Student: A tryptophan stands out in a long loop at this site, on a Clp R domain-containing protein. The binder is an 88-residue minibinder.

Target sequence: MFSEFSAAARAVITLAEQECRNASHYYLGTEHLLLAMSIAPPADISEYFDQAGLKPWEVKRALREVMEPPSGHPWEGIIVTPRAQRVFSLAAAAKRSASVQPLDLLQAIIADGDGVAARVLKRLRESPLTRL

Starting binder: QKFSSDSKKGAILYELLKHDLRDNSKSFYSEKNENKIRSFMKSADGKTIDEIIKLLKQFGFSEVSAKKVVKDLLSGKINSAKDFFKSQ

Modelled complex:
């Protein structure tokens, strides 16, 4: 239920949806969630990136390099991918506060361990030279 | 009602399946994935909702995910992320 999500986490999800529209994608995947976090990182996400040695622009660039091109079809609304659905469920189950925080979403992406977003994060941490 | 692979919803399903295989693959592209999707779309053409759920499960979706894809795609009710959470 969306009410279980904090205002900051809802803002991440809302921006992810906007990035789906900007990219002409009618699906919301883990890559769109991570892209939103890189464009407008909430405080807990900014702290995570700092501690991990990741710059938001590096994450954004890496995501845009691997995201699908625009669809040739008019935007028809949003379909949440199976992996993004699992990420929402994992974040809700693992939350440490009364509500799901943006960091709970990020940690759920990492805990799920696969998909576009998790692979981008893994690649950035294993290849410091690509961060230049 | 019967699914048409040549419809707008068919094109959306094609792109969703393409994303799903890429999302679950160690590479970001494979011609084998394109052939798998085309084979699915050929099999799905003219099928009922229950038959599409079975085909999605054969493609690799869980029953929960297959039902959700059919609901979201064929009902046309999900226009935003907020609407997705209301439908849970």

What kind of evidence do we have?

Tutor: All the structures and binding effects are computed, and none is measured experimentally. Each variant alters the binder and is compared with the parent, the best design so far.

Student: What happens with Ser65 to Ala, Asp72 to Ser and Phe84 to Tyr?

Tutor: They are predicted to impair binding greatly. In the parent, Ser65 touches target Pro82, Asp72 touches target Ile79, and Phe84 rests against the target's Val80, Gln85 and Phe88. The variant has no reliable pose, so the cause is unclear.

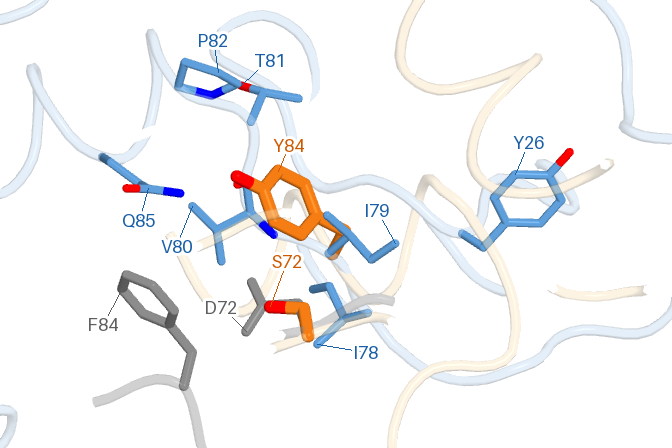
Phe84 to Tyr and Asp72 to Ser, overlaid on the parent's pose near target Ile79, Val80 and Gln85, with old side chains gray, new ones orange and target residues blue. Only one of the repeated predictions is pictured each time, with dashes for its possible hydrogen bonds; only those that persist from model to model count as bonds in the text.

Student: And Lys82 to Glu?

Tutor: Predicted binding is essentially unchanged. In helix 5, the lysine only grazes target Phe2, while glutamate sits against it. Binder Asp72 loses touch with target Ile79. The parent stays.

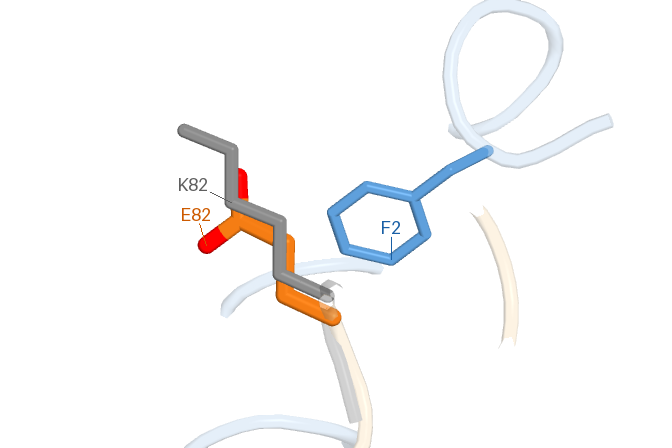
Lys82 to Glu beside target Phe2.

Student: What about Lys68 to Arg, Ala81 to Val and Phe84 to Tyr?

Tutor: This variant is predicted to improve binding greatly and becomes the parent. Arg68 still meets target Gln85, and Tyr84 keeps the phenylalanine's partners. Val81 retains a backbone hydrogen bond to target Glu17 and adds packing against that residue and target Ile13. Better filling of this helical surface may help, but no substitution can take the credit alone.

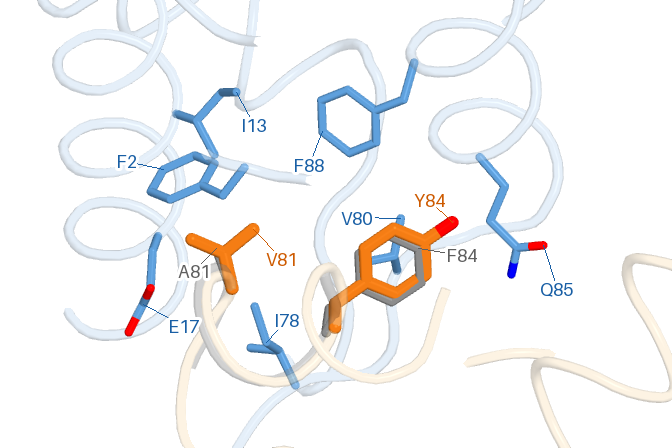
Phe84 to Tyr and Ala81 to Val near target Ile13, Glu17, Val80 and Phe88.

Student: How do Leu16 to Ile, Asn79 to Phe and Phe85 to Tyr fare?

Tutor: Together they impair predicted binding. Ile16 adds contact with target Tyr27. Phe79, in a loop, trades a backbone hydrogen bond to target Arg21 for broad packing, including target Ile13, Leu28 and Val80. Tyr85, however, loses the target's Phe5, Ile13 and Phe88, and binder Ile78 loses its backbone pairing with target Ile78. The losses may outweigh the new packing.

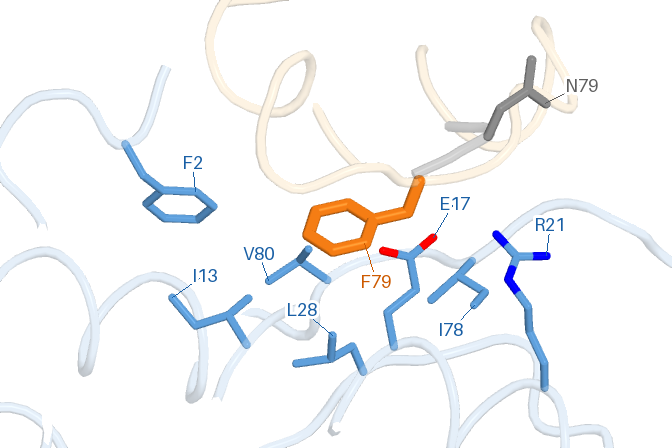
Asn79 to Phe among target Ile13, Glu17, Arg21, Leu28 and Val80.

Student: Suppose we change just Leu16 to Phe?

Tutor: That is expected to impair binding severely. The leucine, in helix 1, lies against target Ile79. Phenylalanine also reaches target Thr81 and Pro82, but binder His19 loses Thr81 and the Ile78 backbone pairing disappears. The ring may displace its neighbours, so extra contact need not mean a better fit.

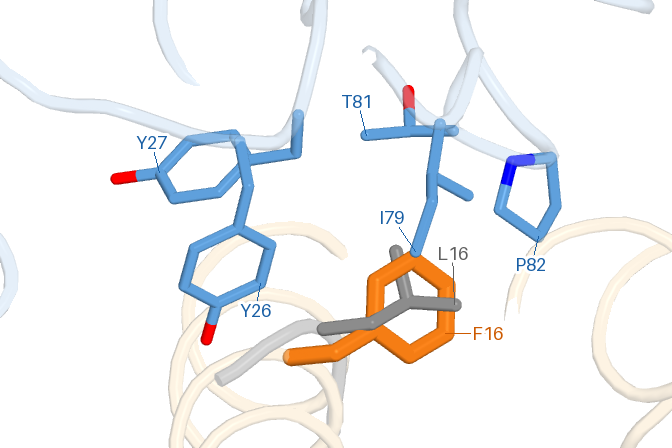
Leu16 to Phe near target Ile79, Thr81 and Pro82.

Student: And Phe85 to Tyr by itself?

Tutor: It is predicted to impair binding greatly. Phe85 nestles among the target's Met1, Phe2, Phe5, Ile13 and Phe88, whereas tyrosine keeps only Phe2. A hydroxyl is costly to bury without a hydrogen-bond partner, which may explain why tyrosine loses much of this greasy pocket in both variants.

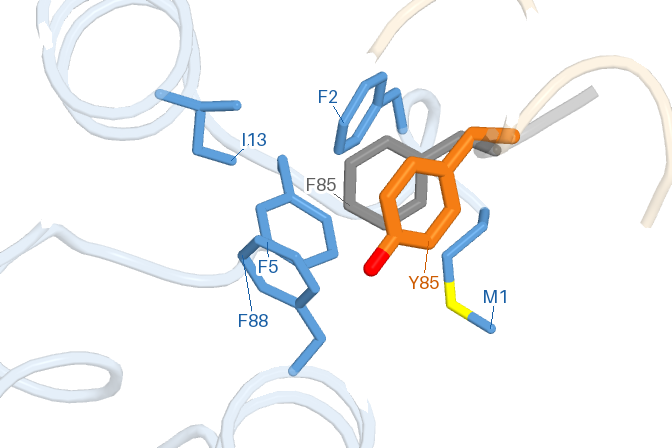
Phe85 to Tyr beside target Phe2, Phe5, Ile13 and Phe88.

Student: What does Lys82 to Glu do in the current parent?

Tutor: Here it is predicted to improve binding, and it is carried forward. Both side chains touch target Phe2, while binder Lys77 gains contact with target Trp75 and Gly77. The local contacts don't explain the gain. Since this substitution is neutral in the starting design, its value seems to depend on the surrounding sequence.

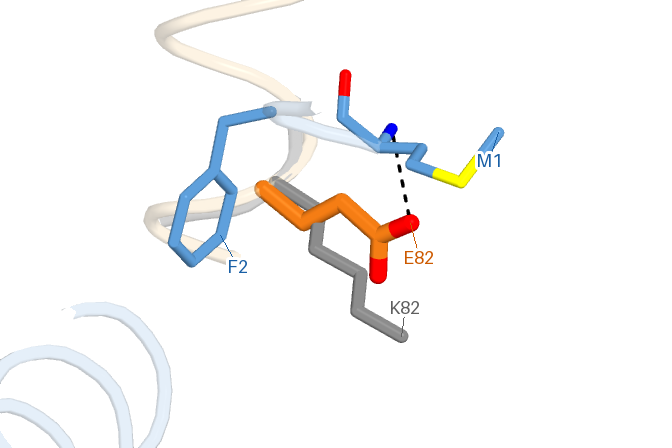
Lys82 to Glu near target Met1 and Phe2.

Student: What about Ile12 to Pro, Glu15 to Pro and Ser62 to Asp?

Tutor: The combination is predicted to impair binding drastically, with no dependable pose. In the parent, Ile12 lies against target Tyr26 and Trp75, Glu15 hydrogen-bonds to target Ser71 and His73, and Ser62 has no lasting target contact. Proline lacks the amide hydrogen a helix needs, so helix 1 may be disrupted.

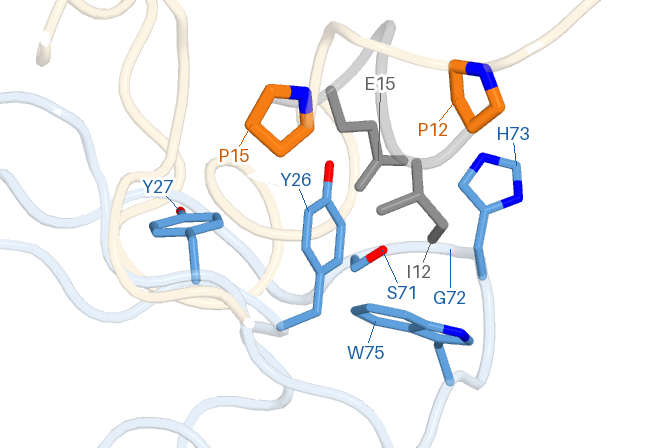
Ile12 to Pro and Glu15 to Pro, overlaid on the parent's pose near target Tyr26, His73 and Trp75.

Student: And Ile12 to Pro alone?

Tutor: It too greatly impairs predicted binding, and again no pose is trustworthy. This substitution is therefore sufficient, perhaps by distorting the helix where Ile12 fits against the target's aromatic rings and makes a backbone hydrogen bond with its Tyr26.

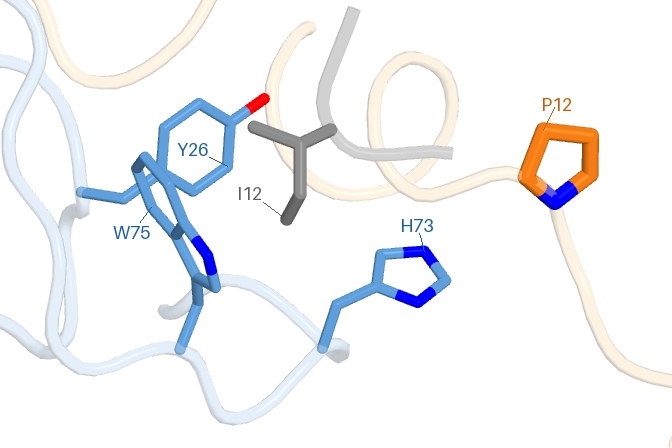
Ile12 to Pro, overlaid on the parent's pose near target Tyr26 and Trp75.

Student: How does Glu15 to Met do?

Tutor: Methionine is predicted to impair binding. It touches the target's Tyr26, Ser71 and His73 but gives up the carboxylate's hydrogen bonds to the serine and histidine. Binder Lys8 also loses target Pro74 and Trp75. This loop seems to need a polar partner.

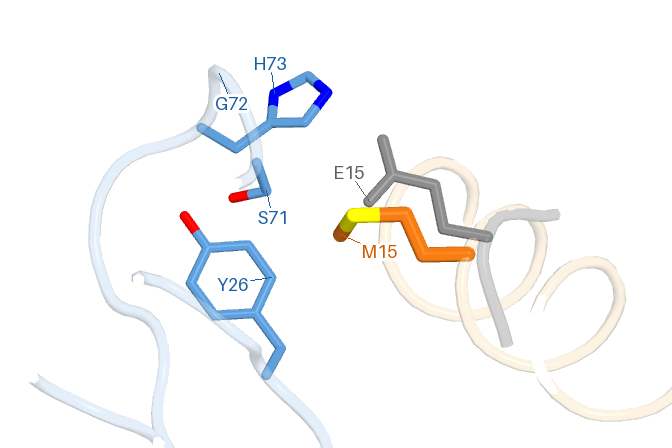
Glu15 to Met near target Tyr26, Ser71 and His73.

Student: And Ser65 to Ala by itself?

Tutor: Predicted binding stays about level, and the parent is kept. Either small side chain in helix 4 rests on target Pro82, so the hydroxyl looks dispensable.

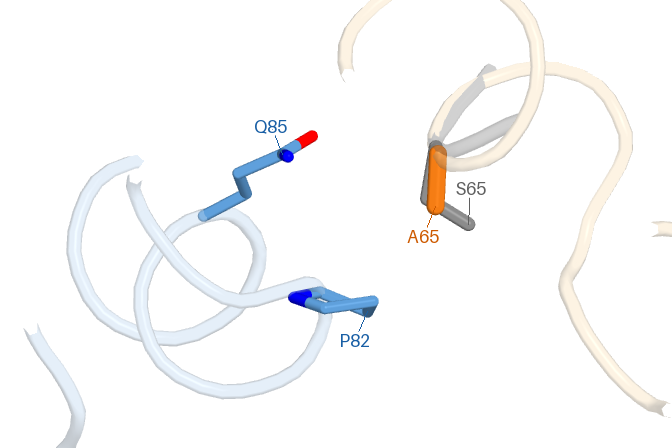
Ser65 to Ala beside target Pro82 and Gln85.

Student: What about Val69 to Ser?

Tutor: Binding is expected to be impaired. This helix 4 valine has no persistent target contact. Serine hydrogen-bonds to target Gln85 and the backbone of target Val80, but binder Phe61 loses target Pro82, and binder Lys77 loses target Trp75 and Gly77. Valine may support the binder's own packing, and the new bonds must also compete with water.

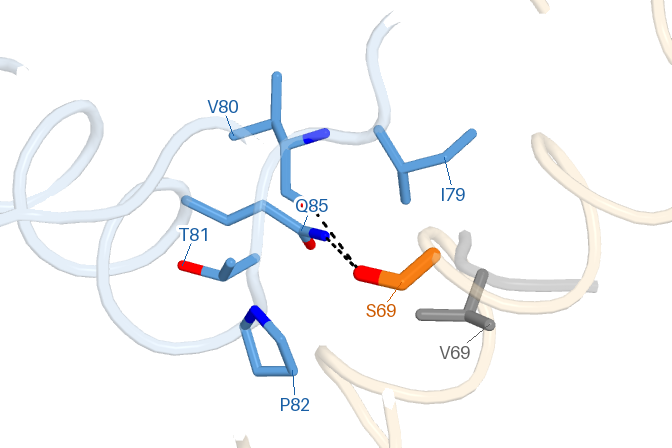
Val69 to Ser near target Val80, Pro82 and Gln85.

Student: And Leu16 to Tyr?

Tutor: It is predicted to impair binding greatly. Tyrosine still touches target Ile79 but loses the backbone hydrogen bond with target Tyr26 that leucine makes in this parent. Binder Asp23 also loses its backbone bond to target Gly115. As with phenylalanine, a ring seems to fit poorly here.

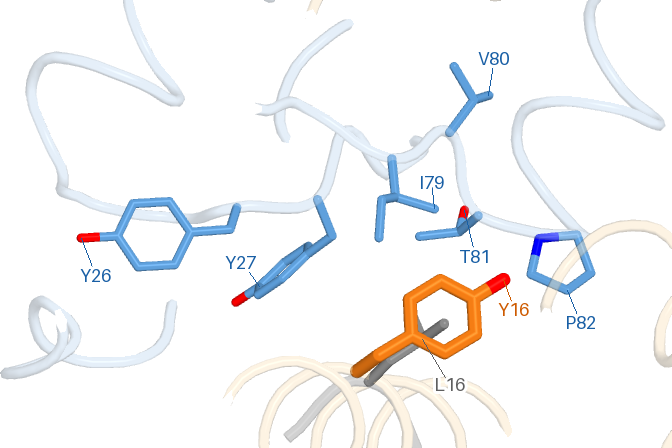
Leu16 to Tyr near target Tyr26 and Ile79.

Student: What follows from His19 to Arg, Val81 to Pro and Gln88 to Ser?

Tutor: They sharply impair predicted binding, leaving no credible pose. In the parent, His19 hydrogen-bonds to target Glu31 and touches target Tyr27 and Thr81. Val81 has its backbone bond to target Glu17, and Gln88 has no steady partner. Arginine may not fit, or proline may remove that backbone bond, but the effects can't be separated.

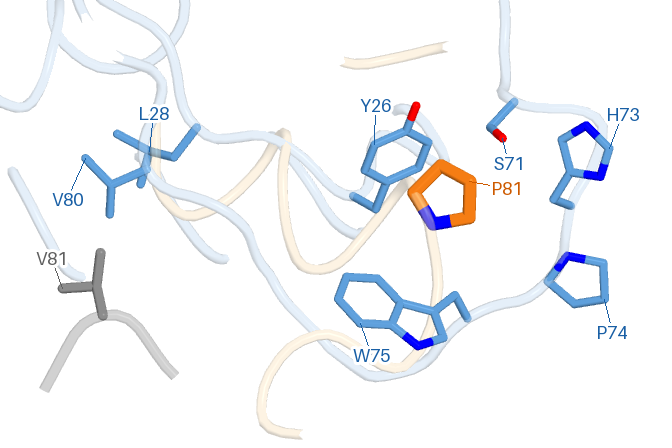
Val81 to Pro, overlaid on the parent's pose, with target Tyr26, Leu28, Trp75 and Val80.

Student: How about Lys8 to Trp, Ile12 to Val and Glu15 to Ser?

Tutor: These helix 1 substitutions are predicted to impair binding. Trp8 keeps target Trp75 but loses the hydrogen bond to target Pro74's backbone. Val12 retains its aromatic neighbours without the backbone bond to target Tyr26, and Ser15 only brushes target Tyr27 and Ser71. The lost hydrogen bonds plausibly loosen the hold on these loops.

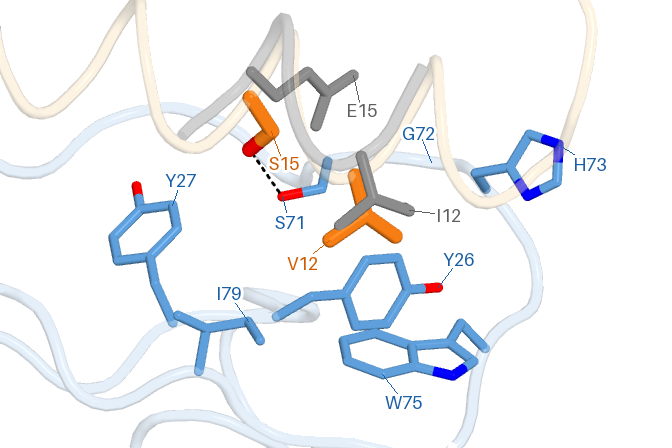
Ile12 to Val and Glu15 to Ser near target Tyr26, Ser71, His73 and Trp75.

Student: And Ile12 to Arg, Ser65 to Val and Tyr84 to Leu?

Tutor: This set is expected to impair binding greatly. Arg12 leaves target Tyr26 and Trp75 for target Glu76, Gly77 and Ile79. Val65 still touches target Pro82, though binder Phe61 no longer does, and Leu84 exchanges target Gln85 for Phe2. Lost packing on the aromatic rings is one possible cause among several.

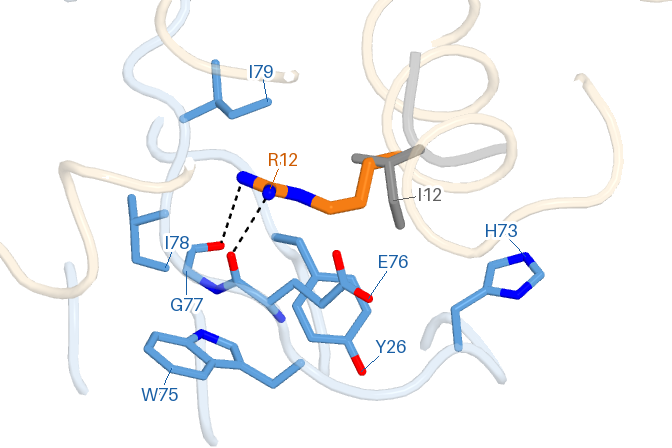
Ile12 to Arg near target Tyr26, Trp75, Glu76 and Gly77.

Student: What about Ile12 to Leu, His19 to Asn and Glu82 to Gln?

Tutor: They are predicted to impair binding severely, and the pose becomes uncertain. Although they look mild, they alter the side chains meeting the target's Trp75, Glu31 and Phe2. The shorter asparagine might miss Glu31, but that is conjecture.

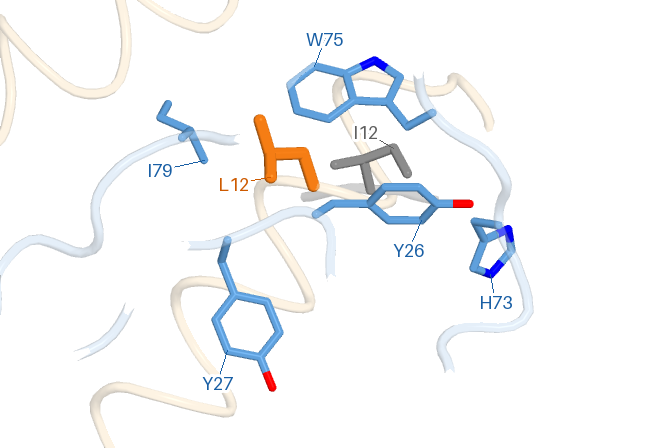
Ile12 to Leu, overlaid on the parent's pose near target Tyr26 and Trp75.

Student: Which design is best overall?

Tutor: The one carrying Lys68 to Arg, Ala81 to Val, Phe84 to Tyr and Lys82 to Glu. It is predicted to improve binding greatly over the start, with a confidently modelled interface.

Final binder: QKFSSDSKKGAILYELLKHDLRDNSKSFYSEKNENKIRSFMKSADGKTIDEIIKLLKQFGFSEVSAKRVVKDLLSGKINSVEDYFKSQ

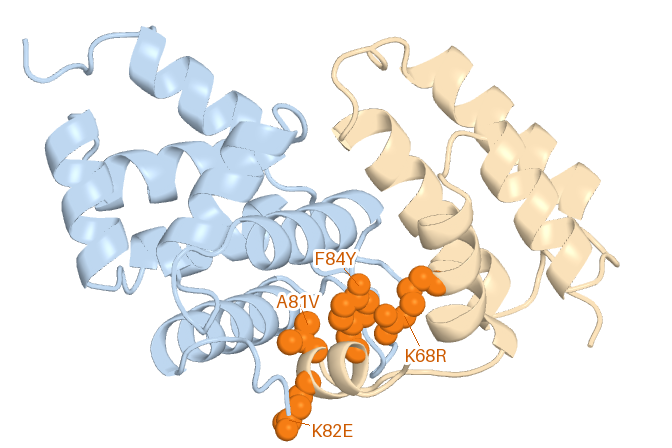
The final complex, with the target pale blue, the binder pale orange and side chains that differ from the start as orange spheres.

Student: So what does this target want from a binder?

Tutor: In helix 5, the predictions favor Phe85 against the target's Phe2, Phe5 and Phe88. They favor Val81, Tyr84 and helix 4's Arg68 as a group, with Glu82 added in that setting. In helix 1, they favor aliphatic Ile12 against target Tyr26 and Trp75, Leu16 against target Ile79, and a carboxylate at 15 for target Ser71 and His73.

The best model also has binder His19 bonded to target Glu31, and salt bridges from binder Arg22 and Asp23 to target Glu68 and Arg83, though none is tested alone. Position 65 accepts serine or alanine. The predictions argue against proline at 12, methionine at 15, aromatic rings at 16, serine at 69 and tyrosine at 85, and against gaining new contacts at the expense of established ones.